Substitutions in a nanobody against a Bacteroidota response regulatory domain

The binder covered a β-strand, the adjoining loop and the two flanking helices of the target, a response regulatory domain-containing protein from Bacteroidota. This surface mixed aliphatic side chains with polar and acidic ones. Every structure and binding outcome below was computed, and none was measured.

Target sequence: MKKGKVILIVDDNLNFVDRMISLLEEEANISHTVVATDFEEAKIQLNLENPDVVLLDINLPGKNGIEILKHIREKNYQCEVIMITNHFDEYYRQQCFDLGAKHFIDKSNDFGKVPSIIRESAVAN

Starting nanobody (VHH): QVQLQESGGGLVQAGGSLRLSCAASGSISSNDAMGWYRQAPGKQREFVAISGKVYTSIAGSVKGRFTISRDNAKNTVYLQMNSLEPEDTAVYYCNVVSPGQVYWGQGTQVTVSA

Predicted starting complex, target first:
């Protein structure tokens, strides 16, 4: 079997985080999941855990999730970024794709798609 | 700043159990994640378990054998290690992940004999 994926969730909505962790617990291809609730914690978790997949919300306290996406590109992390948000401005969507996000999905309506997107992701490293 | 003190390591026969403790002192919040990593000789440090405010995560390689728990009143995280195997032999490190910084303990040796 392939080594399980390390997942980083970046979101300050703790109820959403709890629901996402519960959804992902059923996935045999996940090694472990870690969480960051703001930009500074996300930088630490990226370095500490070297995640394969990042689930990234735009609306965060302080610097927003687009700043985290810029940081990922700037530091050349090899993770796949899935934007998962209720913030659907087409400008933001296009900006995220230009910065290298692979998916941009609706937090409320597409929540259940996350496991399949992770299963289809190439395992980095 | 945060200081971490691990305890509970030692020598144990395969199949045995140990409980590691890590007490944090200093400027720590109940929202800060506390976790365990381990490093065997000649290997990279590997994730074991983490306890965050709303989540816990345990490495698949030890799931079902190891359990993490936390006492926020004592700022202490515990790692219960059951059904120990020689491959679990390592120095076990506690950490605290705070905004902007990671703090590490000095480590405690766990040795599992056949």
């Amino acid at each position: 079997m392939k080594k399980g994926k390390v997942i980083l969730i970046v979101d300050d909505n703790l109820n959403f985080v709890d629901r996402m962790i519960s959804l992902l617990e059923e996935e045999a291809n996940i090694s472990h999941t870690v969480v960051a609730t703001d930009f500074e914690e996300a930088k630490i978790q990226l370095n500490l855990e070297n995640p394969d997949v990042v689930l990234l919300d735009i609306n965060l306290p302080g610097k927003n999730g687009i700043e985290i996406l810029k940081h990922i590109r700037e530091k050349n992390y090899q993770c796949e970024v899935i934007m998962i948000t209720n913030h659907f401005d087409e400008y933001y969507r296009q900006q995220c794709f230009d910065l290298g996000a692979k998916h941009f999905i609706d937090k409320s309506n597409d929540f259940g798609k996350v496991p399949s997107i992770i299963r289809e992701s190439a395992v980095a490293n | 700043q945060v200081q971490l003190q691990e305890s509970g390591g030692g020598l144990v026969q395969a199949g045995g159990s140990l409980r590691l403790s890590c007490a944090a002192s200093g400027s720590i919040s109940s929202n800060d994640a506390m976790g365990w990593y381990r490093q065997a000789p000649g290997k990279q440090r590997e994730f074991v378990a983490i306890s965050g405010k709303v989540y816990t995560s345990i490495a698949g390689s030890v799931k079902g054998r190891f359990t993490i728990s936390r006492d926020n009143a004592k700022n202490t995280v515990y790692l219960q290690m059951n059904s120990l195997e020689p491959e679990d032999t390592a120095v076990y490190y506690c950490n605290v992940v705070s905004p902007g910084q990671v703090y590490w303990g000095q480590g405690t040796q766990v040795t599992v004999s056949a």

Residues were numbered sequentially along each chain, not by an antibody scheme. Target residues are labelled as such, and all others belong to the binder. Each mutant was made from, and compared with, the best design so far, called the parent sequence.

Mutant 1. The model suggested that V54L, in CDR2, left affinity for the target much higher than before. Both valine and leucine rested against target L14. The neighbouring Y55 gained contact with target L14 and V17 while losing its hydrogen bond to the backbone of target V35, and framework F47 reached target V34. The longer side chain probably helped the loop settle onto this hydrophobic patch. V54L was carried forward.

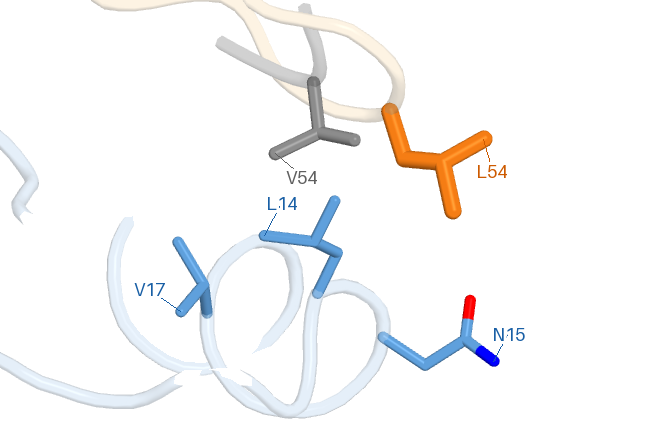
V54L beside target L14, N15 and V17, with the old side chain in gray, the new one in orange and target residues in blue. Only one of the repeated predictions is pictured each time, with dashes for its possible hydrogen bonds; a bond that most other predictions lack is treated as absent in the text.

Mutant 2. The complex formed with the binder bearing I58Y, in CDR2, was predicted to be far looser than with the parent sequence. Isoleucine had grazed target E25 and S31, and tyrosine added only a light touch on target H32. Meanwhile Y55 lost contact with target D18. The ring may have disturbed the loop without gaining useful packing. The substitution was not kept.

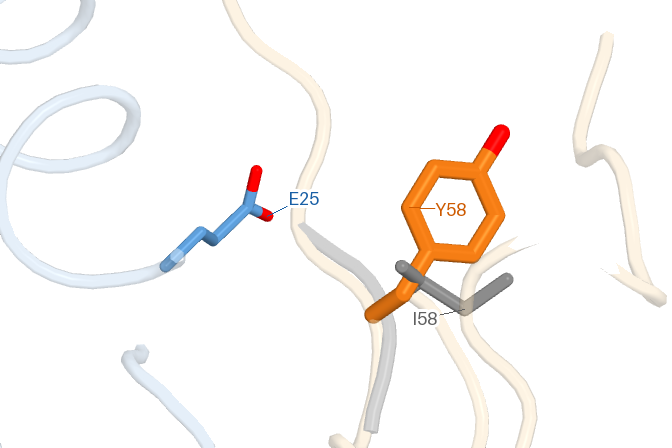
I58Y beside target E25.

Mutant 3. When I58Y was introduced together with V97I and V102L in CDR3, the modelled complex was tighter. V97 had only brushed target I44 and Q45, whereas I97 packed against target E41 and I44. L102 kept the contact with target I44 and extended to target L48, and framework K63 met target E25. Fuller hydrophobic coverage of the helix was a plausible cause, although neither CDR3 substitution was tested alone. All three entered the parent sequence.

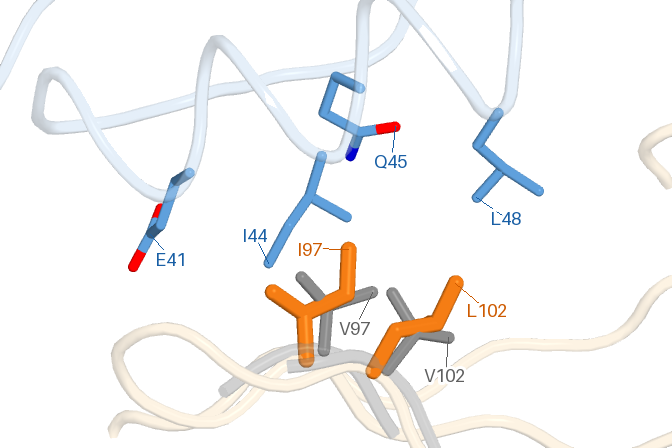
V97I and V102L with target E41, I44, Q45 and L48.

Mutant 4. A33Q, in CDR1, was predicted to be an affinity-enhancing change. Alanine had made no persistent contact, but glutamine formed hydrogen bonds with the backbone of target V35 and with target Q45. I50 also gained packing against target V34, and I97 against target Q45. The amide, able both to donate and to accept hydrogen bonds, apparently had the reach to link strand and helix. A33Q was retained.

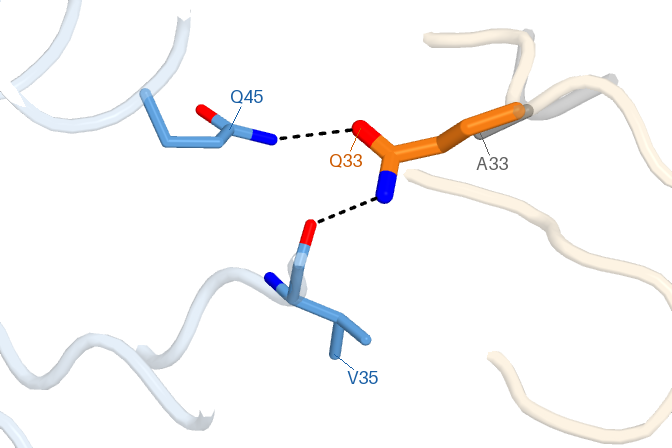
A33Q with target V35 and Q45.

Mutant 5. With Y55G, in CDR2, computed binding came out far weaker than for the parent sequence. Tyrosine had lain across target L14, V17, D18, I21 and V35, and the glycine mutant could not be placed reliably on the target. Removing the ring probably took away a central anchor and made the loop more flexible. Y55 stayed.

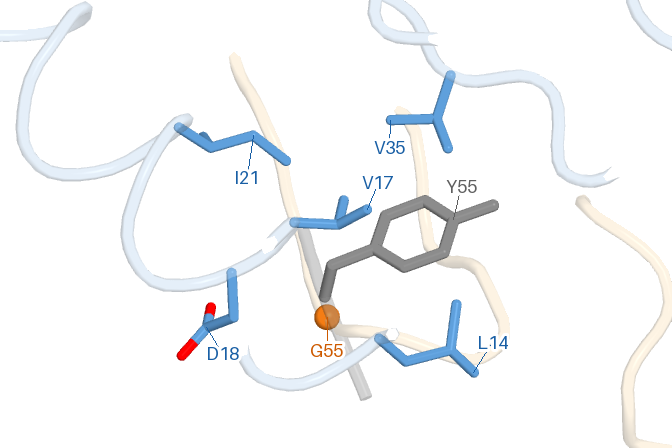
Y55G laid onto the earlier design's pose, with target L14, V17, D18, I21 and V35.

Mutant 6. G100E, in CDR3, left the predicted interaction essentially undisturbed. Glycine had skimmed target E40 and I44, and glutamate lay against target E40. Any benefit from that contact may have been offset by bringing like charges together. The parent sequence was unchanged.

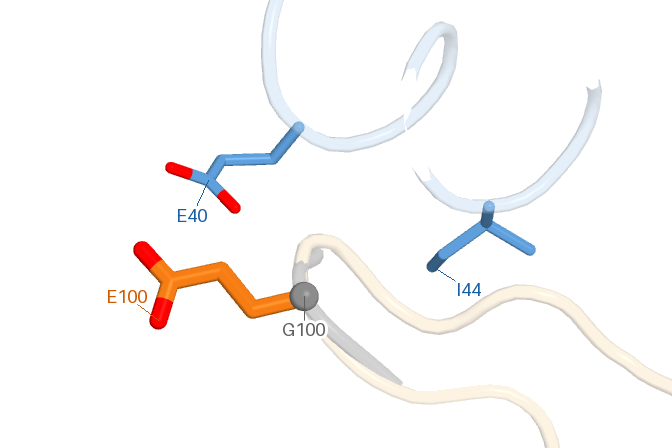
G100E near target E40 and I44.

Mutant 7. The model suggested that Y55F left affinity about where it was. Phenylalanine covered target L14, V17, D18, I21 and V35 just as tyrosine had, implying that the ring mattered more than the hydroxyl. Q33 switched a hydrogen bond from target Q45 to target E41, while I50 lost target V34 and I97 lost target Q45, at no evident net cost. Tyrosine was kept.

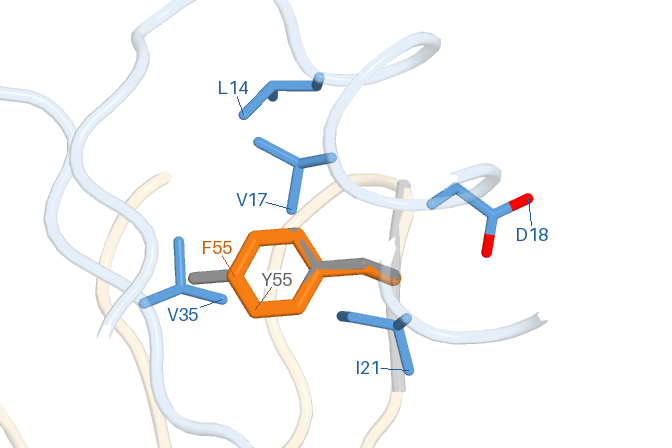
Y55F among target L14, V17, D18, I21 and V35.

Mutant 8. The binder bearing L54W, T56L and A59T, all in CDR2, was expected to form a much looser complex than the parent sequence. W54 spread from target L14 to target V17, V35 and T37. L56 lost threonine's faint contacts with target I21 and E25, and position 59 still only grazed target S31 and H32. Y55 left target L14, gaining target V34 and a hydrogen bond to the backbone of target V35. Q33 lost its bond to target Q45, and I50 lost target V34. Tryptophan may have crowded Y55, but its effect was not isolated. None of the three was kept.

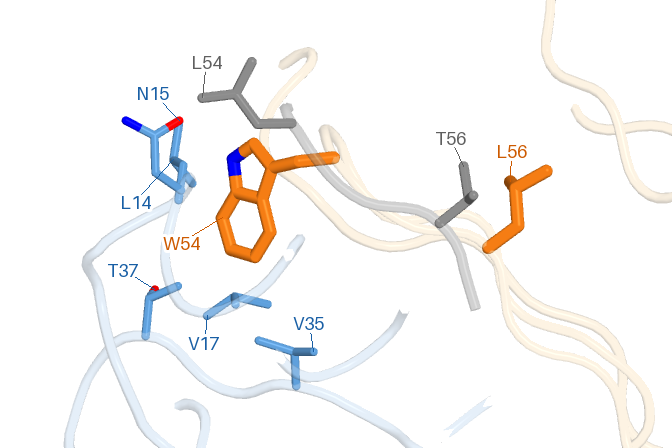
L54W and T56L with target L14, N15, V17, V35 and T37.

Mutant 9. When L102H was introduced, the modelled complex was weaker. Histidine still touched target I44 and L48, but I97 lost target Q45. A polar, flat imidazole probably suited these aliphatic partners less well than leucine, which was retained.

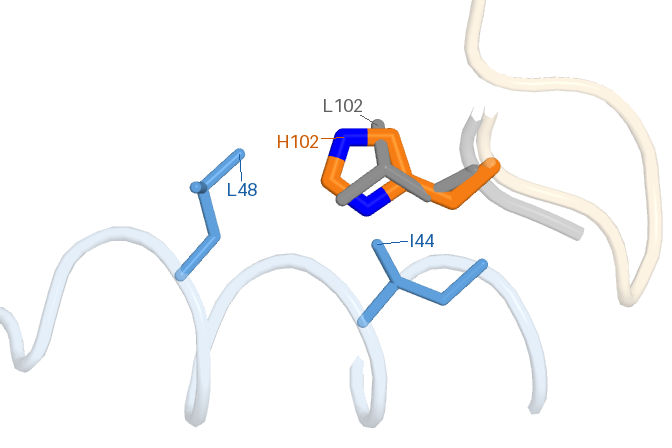
L102H beside target I44 and L48.

Mutant 10. The combination of Y55F, Y58I and L102R was predicted to be strongly affinity-reducing. F55 preserved the ring's contacts, and I58 kept the hydrogen bond that the Y58 backbone made to target E25. R102 held target I44 but lost target L48. As with Y55F alone, Q33 and I97 parted from target Q45, and I50 from target V34. Since Y55F had been neutral, a charge on the hydrophobic helix face was a likely cause, though Y58I or the combination could have contributed. The mutant was dropped.

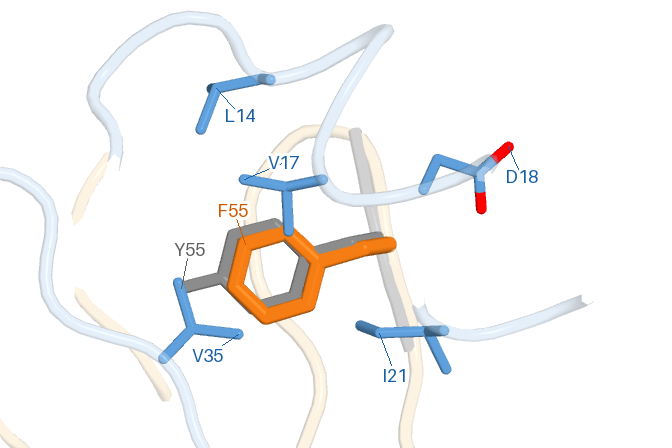
Y55F with target L14, V17, D18, I21 and V35.

Mutant 11. With S57W, in CDR2, computed binding came out much weaker than for the parent sequence. Serine had sat against target I21 and hydrogen-bonded to the backbone of target T33. Tryptophan touched target I21, E25 and I30 through T33, and bonded to the backbone of target S31 instead. However, Y55 lost target L14 and V17, and F47 lost target V34. The bulky indole seemed to gain its contacts by prying more valuable ones apart. S57 stayed.

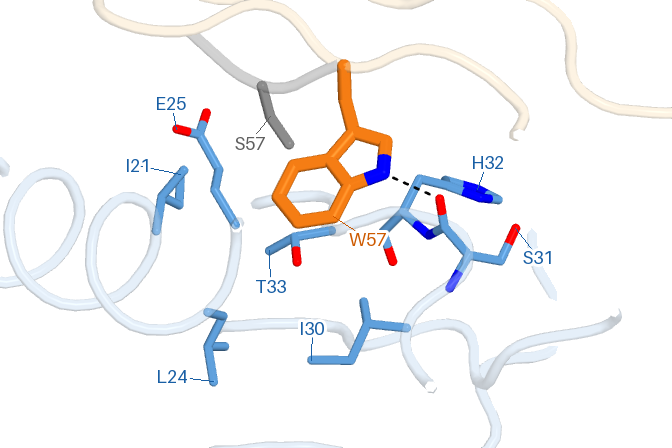
S57W with target I21, L24, E25, I30, S31, H32 and T33.

Mutant 12. Due to Y55R, the predicted interaction was undermined. Arginine kept target I21, formed salt bridges with target D18 and E25 and hydrogen-bonded to target S22, but abandoned target L14, V17 and V35. The binder shifted, bringing K53 against target V35 and T37 and into a salt bridge with target E41. Q33 lost its bond to the backbone of target V35, and F47 and I50 left target V34. The new charge pairs apparently did not repay the lost packing, and Y55R was discarded.

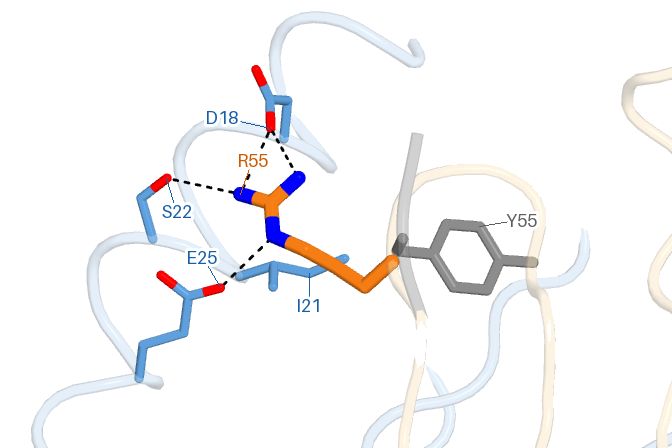
Y55R with target D18, I21, S22 and E25, the old binder laid onto the new pose.

Mutant 13. The model suggested that L54Q, T56V and L102M together left affinity lower than before. Q54 still met target L14, M102 still met target I44 and L48, and V56 brushed target I21 but no longer target E25. I97 lost target Q45. These small differences did not clearly explain the result, although a polar amide may have been a poorer partner for target L14. The parent sequence stood.

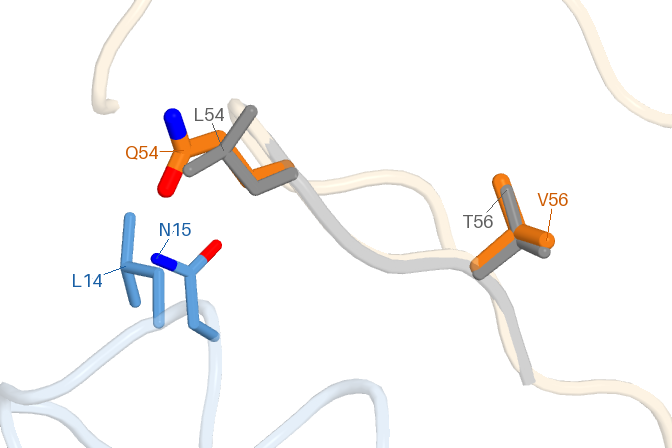
L54Q and T56V with target L14 and N15.

Mutant 14. The complex formed with the binder bearing Y58I and the CDR3 substitutions S98E and L102S was predicted to be looser than with the parent sequence. Position 58 lost its backbone bond to target E25. E98 came lightly against target E41 and I44, where serine had made no lasting contact. S102 scarcely reached target I44 and lost target L48, and I97 lost target Q45. Reduced hydrophobic coverage and repulsion between glutamates were both plausible causes. Nothing was carried forward.

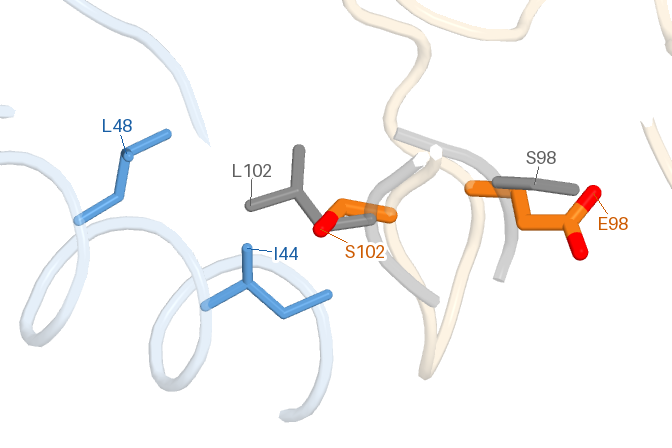
L102S and S98E with target I44 and L48.

Mutant 15. When S57R was introduced, the computed complex was far weaker. No dependable binding orientation emerged, so new contacts could not be assigned. Together with S57W, this suggested that the space serine occupied beside target I21 and T33 did not suit a large side chain. Serine was kept.

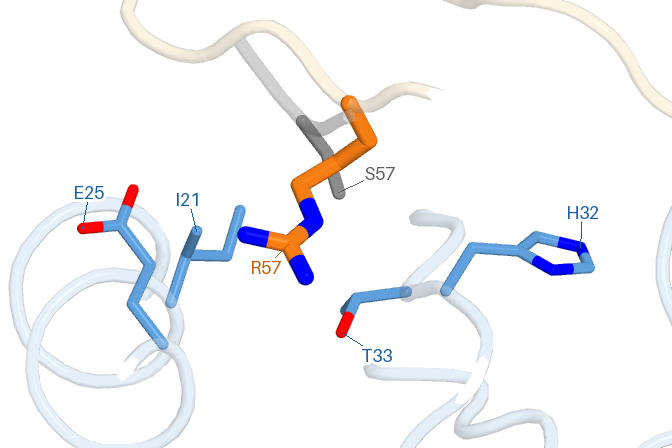
S57R with target I21, E25, H32 and T33.

Mutant 16. Y58H was predicted to be an affinity-neutral change. Both residues hydrogen-bonded to target E25 through their own backbone, which probably explained why exchanging the rings mattered little. The parent sequence kept Y58.

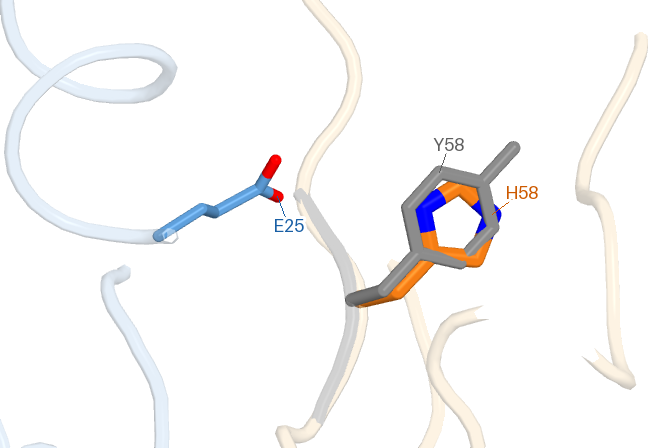
Y58H beside target E25.

Mutant 17. With G100Q, modelled binding came out about equal to that of the parent sequence. Glutamine rested on target E40, which glycine had only skimmed. As the neutral amide did no better than glutamate, this contact seemed to offer little regardless of charge. G100 stayed.

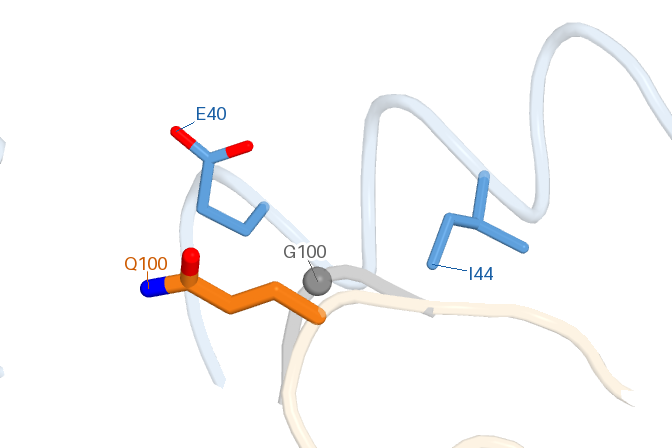
G100Q near target E40 and I44.

The best design overall was mutant 4, carrying A33Q, V54L, I58Y, V97I and V102L. Its predicted binding was far stronger than that of the starting nanobody, and its interface was modelled with confidence.

Final sequence: QVQLQESGGGLVQAGGSLRLSCAASGSISSNDQMGWYRQAPGKQREFVAISGKLYTSYAGSVKGRFTISRDNAKNTVYLQMNSLEPEDTAVYYCNVISPGQLYWGQGTQVTVSA

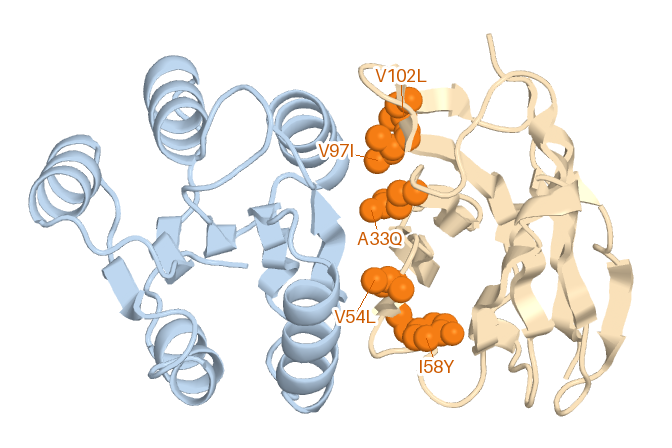
The whole final complex, with the target in pale blue, the binder in pale orange and the side chains that differ from the start as orange spheres.

The predictions favored hydrophobic coverage of both helices. On one side, this meant leucine at 54 against target L14 and an aromatic ring at 55, tyrosine or phenylalanine, across target L14, V17, I21 and V35. On the other, it meant aliphatic I97 and L102 over target I44 and L48, supported by framework W104 and by Y37, which also hydrogen-bonded to target E49.

Between the helices, the predictions favored glutamine at 33 and a small serine at 57, hydrogen-bonded to the backbone of target V35 and T33 respectively, with F47 and I50 covering target V34. At the edge, K63 formed a salt bridge with target E25 and G60 made a backbone bond to target S31, though neither was varied. Position 100 tolerated glutamate or glutamine, and 58 tolerated histidine.

The predictions disfavored glycine or arginine at 55, large side chains at 57 and polar or charged residues at 102. Tryptophan and glutamine at 54 also fared poorly, though only combinations were tested. Despite the target's acidic residues, added salt bridges or a wider reach did not improve predicted binding when they displaced the existing hydrophobic packing.